Mutating a minibinder against 2-C-methyl-D-erythritol 2,4-cyclodiphosphate synthase

The binder covers a surface of helices and loops on the bacterial enzyme 2-C-methyl-D-erythritol 2,4-cyclodiphosphate synthase. The helices present a leucine-rich patch edged with charged side chains, while the loops offer arginines, a lysine and exposed backbone. The binder, 77 residues long, meets this surface with two helices and the loop between them.

Target sequence: MRIGTGYDLHRLVKGRRLVLGGVALPFEKGLDGHSDADVLVHAVCDALLGAAGLGDIGDHFPDTDARFKGVSSLLLLTETGRMLKEKGFFVVNIDATVLAQAPKLGAHKAAMAANMATALGIDAACVNVKATTTEGLDAVGRGEAMAAMSVALIIEEEARDSRGQGAG

Starting binder: MDFSRARLFFRGLRENAEFDPSITAQDVLNQLEFMGHALRTYDLEVAEFVKDFVEEAKAAGKTPEEILEEFQKKISQ

Predicted complex (target, then binder):
Amino acid sequence: MRIGTGYDLHRLVKGRRLVLGGVALPFEKGLDGHSDADVLVHAVCDALLGAAGLGDIGDHFPDTDARFKGVSSLLLLTETGRMLKEKGFFVVNIDATVLAQAPKLGAHKAAMAANMATALGIDAACVNVKATTTEGLDAVGRGEAMAAMSVALIIEEEARDSRGQGAG
Amino acid sequence: MDFSRARLFFRGLRENAEFDPSITAQDVLNQLEFMGHALRTYDLEVAEFVKDFVEEAKAAGKTPEEILEEFQKKISQ
């Protein structure tokens, strides 16, 4: 079994769409970046890449690659999952937290988890999404940024299935 | 063929481009081709369909906008 962590932060700016976990949220600001700047999905990508020993999101999806201009970050997650599978890894579970002062995210967490599970081809019960504020403190609390963090657990597919499902 | 994953991703691509005028139809077409690549380990049949669809449309001289509209119709049934 292998673990990885991910952390990402993006500026909140006017004129950008706010997308978290593949869910478009109505808000006066959105996250700035080369892709759709989905900070939650980026943190999950980093956690998976880290668990697999494959570096980080910037190593694979650099801001200088025109293929990723405006890309849905869920596609980056699907590609990350493809890379893990190619290396013989299976994603066991993901736990992630969005740090945001506003808007309220609670009603959207299930859809975010379902989208990311679909992107990875795993059961939605294997993806958990949490949200918290920073109590009005720092850049996140001032509404200048959002951040996300994630932990991922992966296992080698051969070890997963060597004695039937769940034996590993 | 099950297009549910392709529909989820393509909706995201189109919604991002509708909101951000700096994202061109060519940018979205590049992302559609990337989607075909990324899907290969999940659904090879859908992945090959996406690849063939885009290649045939380009060979027919269709614009990125035409290709994207036709793709939407095809996967929506």
């Amino acid at each position: 079994m292998r673990i990885g962590t991910g952390y990402d932060l993006h500026r909140l700016v006017k004129g950008r769409r706010l997308v978290l976990g593949g869910v478009a949220l109505p808000f006066e600001k959105g996250l700035d970046g080369h892709s759709d700047a989905d900070v939650l999905v980026h943190a999950v990508c980093d956690a998976l890449l880290g668990a697999a020993g494959l570096g980080d999101i910037g190593d694979h999806f650099p801001d200088t690659d025109a293929r990723f201009k405006g890309v849905s970050s869920l596609l980056l997650l699907t590609e990350t999952g493809r890379m893990l599978k190619e290396k013989g890894f299976f994603v066991v579970n993901i736990d992630a937290t969005v740090l945001a002062q506003a808007p309220k995210l609670g009603a959207h967490k299930a859809a975010m988890a379902a989208n990311m599970a679909t992107a990875l081809g795993i059961d939605a019960a294997c993806v958990n999404v949490k949200a918290t504020t920073t109590e009005g403190l720092d850049a996140v609390g001032r509404g200048e940024a959002m951040a996300a963090m994630s932990v991922a657990l992966i296992i080698e597919e051969e070890a997963r299935d060597s004695r039937g499902q769940g034996a590993g | 063929m099950d297009f549910s994953r392709a529909r989820l991703f393509f909706r995201g691509l189109r919604e991002n481009a509708e909101f951000d005028p700096s994202i061109t139809a060519q940018d979205v077409l590049n992302q559609l081709e990337f989607m075909g690549h990324a899907l290969r380990t999940y659904d090879l049949e859908v992945a090959e369909f996406v690849k063939d669809f885009v290649e045939e449309a380009k060979a027919a001289g269709k614009t990125p906008e035409e290709i994207l509209e036709e793709f939407q119709k095809k996967i929506s049934q």

All structures and binding effects described here are computed predictions, not measurements. Each round makes one binder mutation in the current lead, the best design so far.

Round 1. How does Gln31→Asn affect the bound state? Result: the bound state is predicted to be stabilised. On the binder's second helix, Gln31 hydrogen-bonds to the backbone of target Lys69 and rests against target Val71. Asn keeps the Val71 contact but bonds to the backbone of target Arg67 instead. The shorter amide may fit this loop with less flexibility to give up. Asn31 is carried forward.

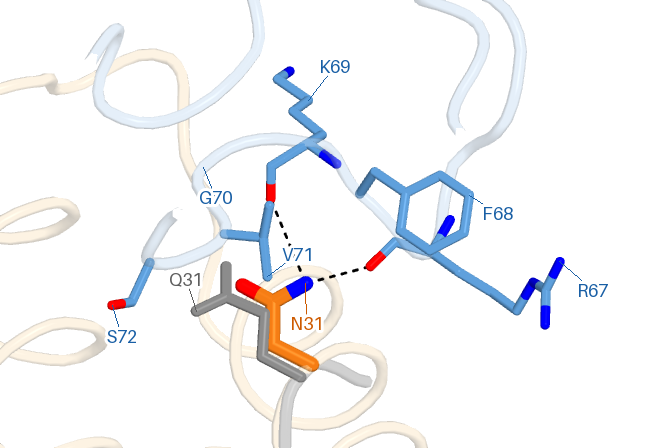
Gln31→Asn beside target Arg67, Lys69 and Val71, with the old side chain gray, the new one orange and target residues blue. Here and below, any dashes link polar atoms that lie close in one sampled model; the text follows the consensus of the predictions, so the two can differ.

Round 2. Does Thr41→Gly make the binder bind better? Result: yes, predicted binding goes up. Thr41, on the second helix, lies against target Arg82, whereas Gly only grazes target Arg82 and Lys85. Less contact is favored here, perhaps because those long, charged side chains gain room. Gly41 joins the current lead.

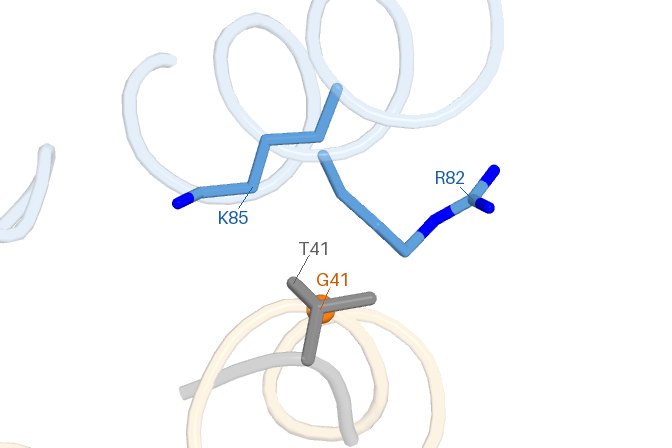
Thr41→Gly with target Arg82 and Lys85.

Round 3. Would Phe34→His hurt the binder's grip? Result: yes, it is expected to weaken binding. From the second helix, Phe34 nestles among target Phe68, Leu75, Leu76 and Glu79. His keeps only Phe68 of these and turns to target Arg67, bonding to its backbone. Salt bridges from binder Asp20 to target Arg16 and from binder Asp27 to target Lys69 also disappear. A smaller, polar ring probably covers the leucines poorly. Phe34 stays.

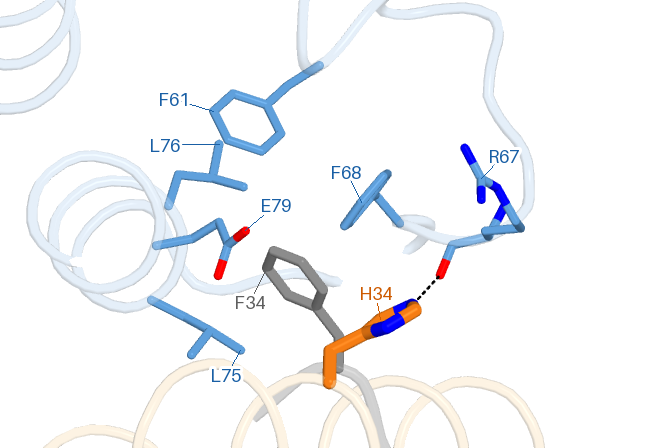
Phe34→His among target Arg67, Phe68, Leu75, Leu76 and Glu79.

Round 4. Does the Phe19→Trp variant retain less affinity than the current lead? Result: no, its predicted affinity is about the same. Phe19, on the first helix, lies along target Gly15, Arg16 and Arg17, while Trp touches only Arg17. The broader ring may make up for the lost contacts, or they may matter little. The lead keeps Phe19.

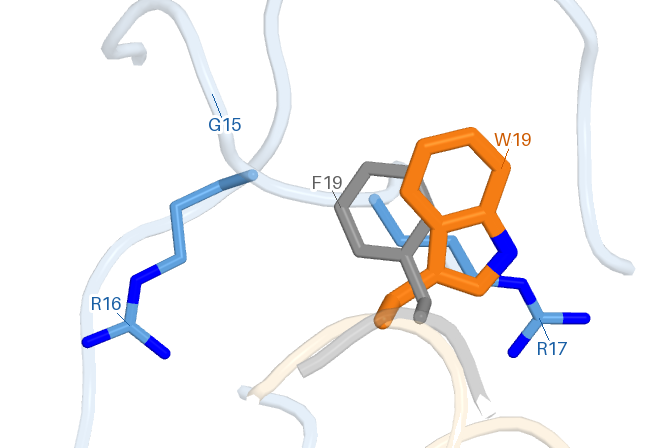
Phe19→Trp beside target Gly15, Arg16 and Arg17.

Round 5. Is Ala38→His tolerated without loss of affinity? Result: no, predicted affinity falls sharply. Ala38, on the second helix, sits against target Glu79. His adds a hydrogen bond to that residue and reaches target Leu75, but binder His37 loses its hydrogen bonds to target Glu79 and Arg82, and binder Asn31 loses its bond to target Arg67. The likely cause is crowding: a ring in place of a methyl group can make contacts of its own while displacing its neighbours. Ala38 stays.

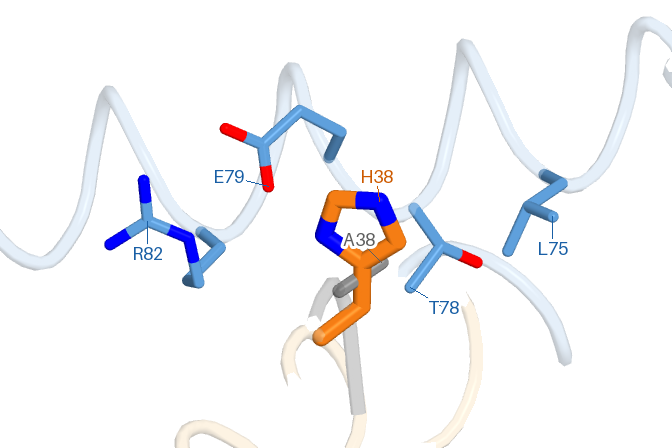
Ala38→His with target Leu75, Thr78, Glu79 and Arg82.

Round 6. Does the Asn16→Tyr variant outperform the current lead at binding? Result: no, they are predicted to perform alike. Asn16, on the first helix, hydrogen-bonds to target Arg17 and the backbone of target Gly70. Tyr bonds to target Arg16 instead and spreads over target Arg17, Val19, Asp36 and Gly70. The wider contact seems to be an even trade for the original bonds. Asn16 remains.

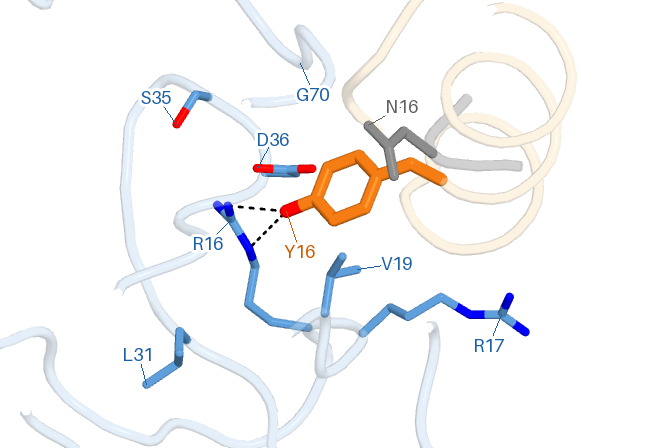
Asn16→Tyr among target Arg16, Arg17, Val19, Asp36 and Gly70.

Round 7. What does Asp27→Pro do to the bound state? Result: its modelled stability is essentially unaltered. Asp27, on the second helix, both leans on target Lys69 and forms a salt bridge with it. Pro keeps the contact without the charge. The links from binder Asp20 to target Arg16 and binder Asn31 to target Arg67 also go, suggesting that these polar interactions are not essential. The lead keeps Asp27.

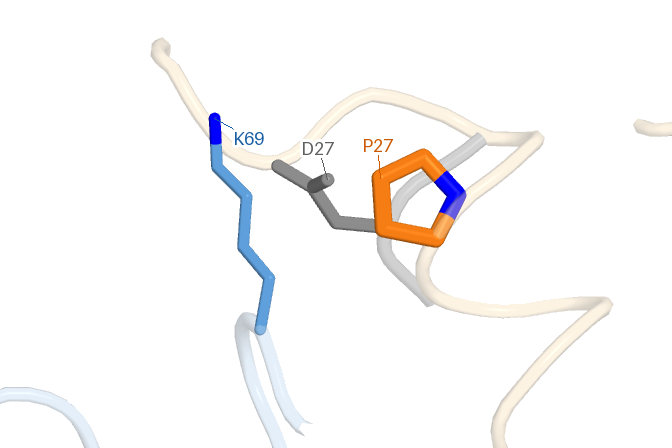
Asp27→Pro next to target Lys69.

Round 8. Does Leu8→Gln improve binding? Result: no, predicted binding stays about the same. Leu8, on the first helix, contacts target Leu74, Asn115 and Thr118, while Gln merely brushes the last two. Elsewhere, binder Ala38 gains contact with target Thr78 as some first-helix contacts lapse. Hydrophobic packing at position 8 appears to contribute little, though Leu8 is retained.

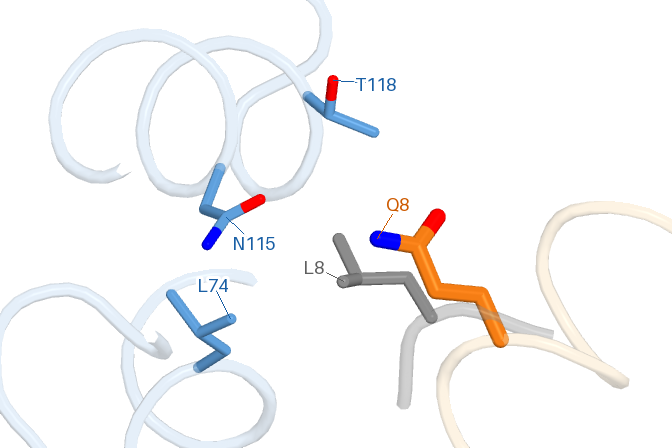
Leu8→Gln with target Leu74, Asn115 and Thr118.

Round 9. Would Gly41→Gln loosen the binder's hold? Result: yes, it is predicted to weaken binding. Gln presses against target Arg82 and Lys85, which Gly scarcely reaches. Both Thr and Gln make more contact here than Gly and both fare worse, which suggests that a side chain gets in the way. Gly41 stays.

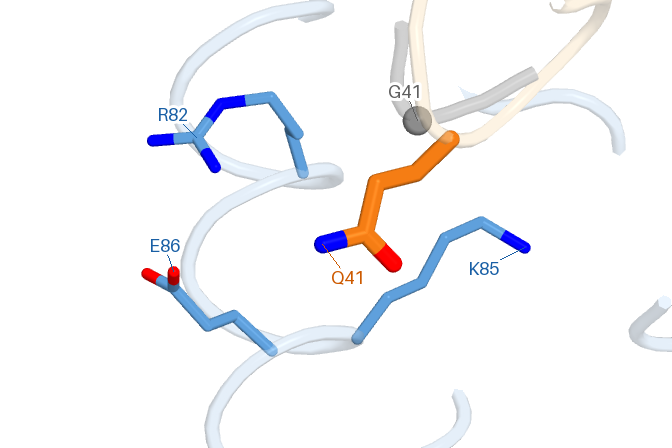
Gly41→Gln beside target Arg82, Lys85 and Glu86.

Round 10. Does the Asn16→Lys variant retain less affinity than the current lead? Result: yes, it is computed to retain less. Lys touches target Asp36 and Gly70, but gives up Asn's hydrogen bonds and brings a positive charge close to target Arg16. Since Tyr loses the same bonds without penalty, charge repulsion is the likelier explanation. Asn16 is kept.

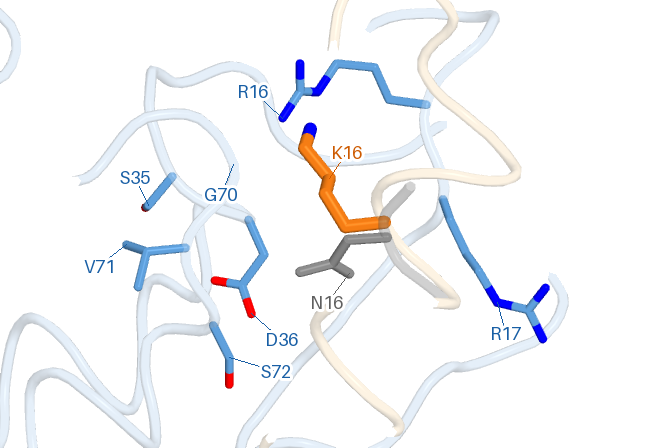
Asn16→Lys among target Arg16, Arg17, Asp36 and Gly70.

Round 11. Is Tyr42→Asn tolerated without loss of affinity? Result: yes, predicted affinity is about unchanged. Tyr42, on the second helix, bonds to the backbone of target Thr78 and Arg82 and lies against target Thr78, Lys85, Leu120 and Gly121. Asn instead bonds to the backbone of target Ala119. Meanwhile, binder Ala38 meets target Thr78 and the backbone of binder Gly41 bonds to target Lys85, which may offset the missing ring. Tyr42 remains.

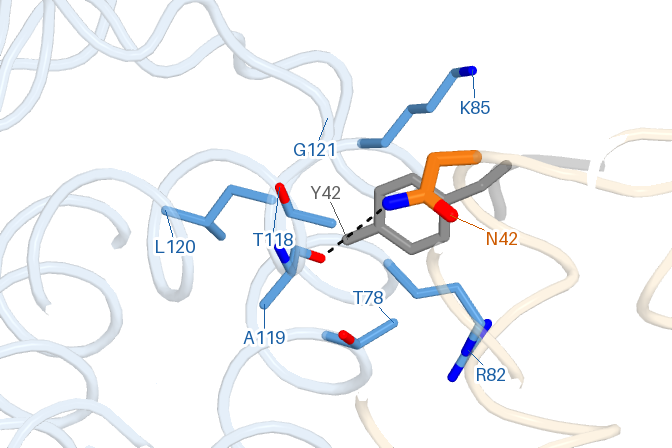
Tyr42→Asn with target Thr78, Arg82, Lys85, Ala119 and Leu120.

Round 12. How does Asp27→Gly affect the bound state? Result: the bound state is predicted to be destabilised. Gly loses both the salt bridge and the packing with target Lys69, leaving no lasting contact, and binder Asn31 loses its bond to target Arg67. Pro lacks that bridge and that bond too, yet holds level. The cost therefore probably comes from the lost packing or from glycine's flexibility in a helix. Asp27 stays.

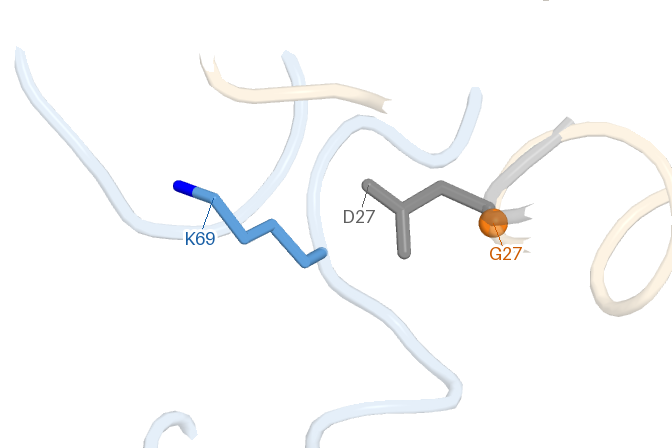
Asp27→Gly next to target Lys69.

Round 13. Does Asn16→Met make the binder bind better? Result: no, modelled binding stays about the same. Met trades Asn's hydrogen bonds for contact with target Asp36, and binder Glu15 loses its salt bridge to target Arg17. Quite different neutral residues thus serve equally at position 16, strengthening the inference that the trouble with Lys is its charge. The lead keeps Asn16.

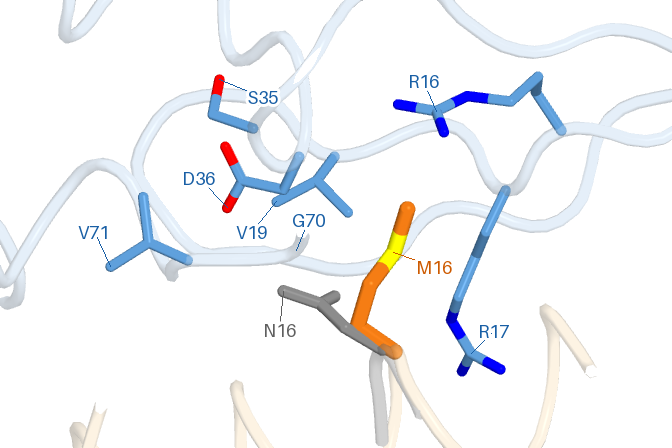
Asn16→Met among target Arg16, Arg17, Asp36 and Gly70.

Round 14. Would Tyr42→His hurt the binder's grip? Result: no, binding is expected to hold steady. His keeps the bond to the backbone of target Thr78, loses the one to target Arg82, and touches target Thr78, Gly81 and Leu120. Binder Ala38 and Gly41 gain the same contacts as with Asn42, so this stretch of helix seems able to adjust to smaller residues. Tyr42 is retained.

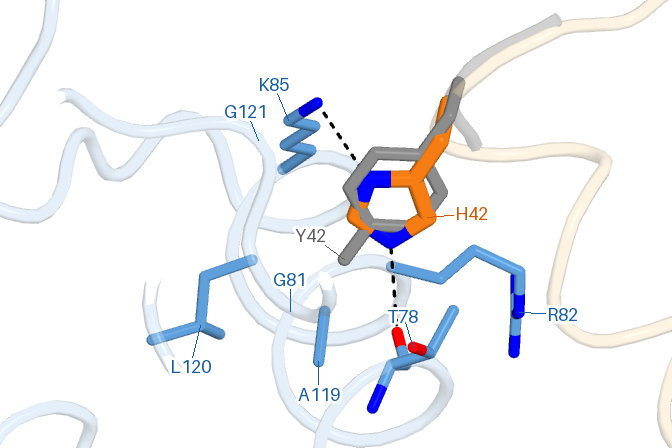
Tyr42→His with target Thr78, Gly81, Arg82 and Leu120.

Round 15. Does the Phe9→Leu variant retain less affinity than the current lead? Result: no, it is predicted to hold more. Phe9, on the first helix, covers target Leu74, Leu75, Thr78 and Ala119, and Leu keeps all but Ala119. Binder Leu13 now reaches target Leu75, and binder Asn16 gains contact with target Asp36 and a bond to the backbone of target Val71. The smaller side chain may let the helix settle more snugly, outweighing lost links such as binder Asp20 to target Arg16 and binder His37 to target Glu79. Leu9 is carried forward.

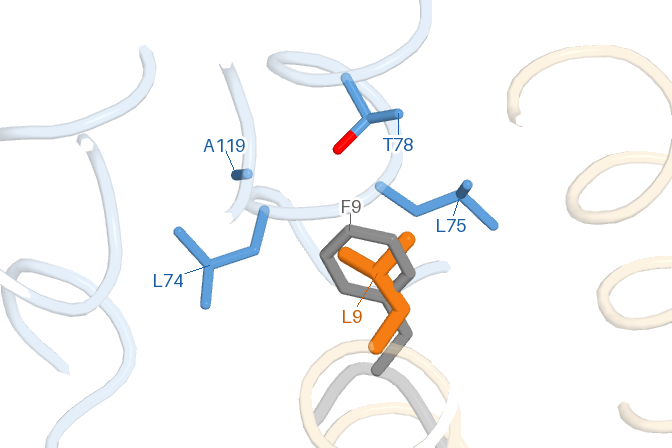
Phe9→Leu against target Leu74, Leu75, Thr78 and Ala119.

Round 16. Is Leu9→Tyr tolerated without loss of affinity? Result: no, predicted affinity drops. Tyr keeps Leu's contacts, reaches target Ala119 and hydrogen-bonds to target Thr78. However, binder Arg5 and Leu8 lose their packing against target Thr118, and binder Asn16 parts from target Asp36. Both aromatic residues trail Leu here, plausibly because their bulk disturbs how the helix sits. Leu9 stays.

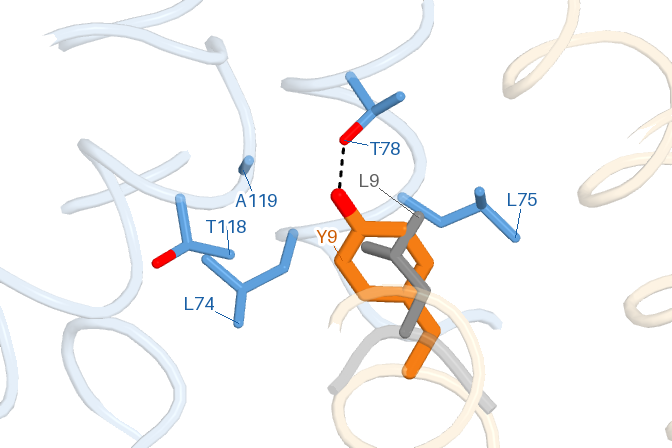
Leu9→Tyr with target Leu74, Leu75, Thr78, Thr118 and Ala119.

Round 17. Does the Arg5→His variant outperform the current lead at binding? Result: no, their predicted performance is alike. Arg5, on the first helix, rests on target Thr118 and Ala119 and bonds to the Thr118 backbone. His preserves these contacts and adds hydrogen bonds to target Thr78 and the Ala119 backbone. The contacts do not explain why this brings no gain. Arg5 remains.

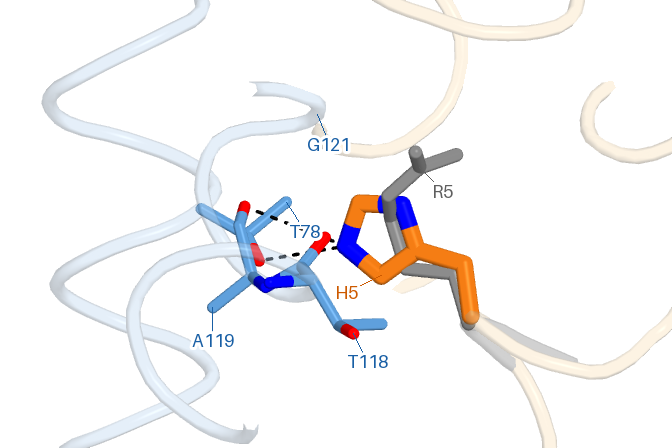
Arg5→His beside target Thr78, Thr118 and Ala119.

The best design overall carries Phe9→Leu, Gln31→Asn and Thr41→Gly, and it ranks far above the starting binder in predicted binding.

Final binder: MDFSRARLLFRGLRENAEFDPSITAQDVLNNLEFMGHALRGYDLEVAEFVKDFVEEAKAAGKTPEEILEEFQKKISQ

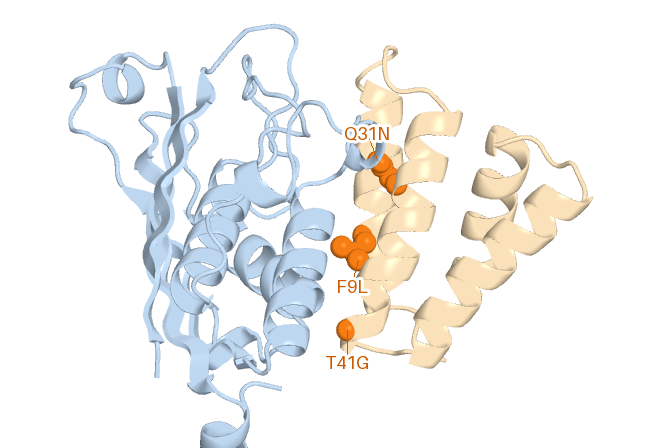
The final complex, with the target pale blue, the binder pale orange and the side chains that differ from the start as orange spheres.

What does this target want from a binder? The predictions favor a well-fitted hydrophobic centre, with binder Leu9, Leu13, Phe34 and Met35 gathered around target Leu75. Position 9 does better with leucine than with either aromatic residue tried, while position 34 prefers phenylalanine to histidine. Facing target Glu79 and Arg82, they favor very small binder residues, Ala at 38 and Gly at 41.

Along the target's loops, the predictions favor the short amide of Asn at binder position 31, a residue at 27 that stays against target Lys69, and a neutral side chain at 16. Binder positions 5, 8, 19 and 42 also touch the target but accept the alternatives tried. The predictions argue against positive charge near target Arg16, glycine at binder position 27, and added bulk at 41 or, above all, at 38.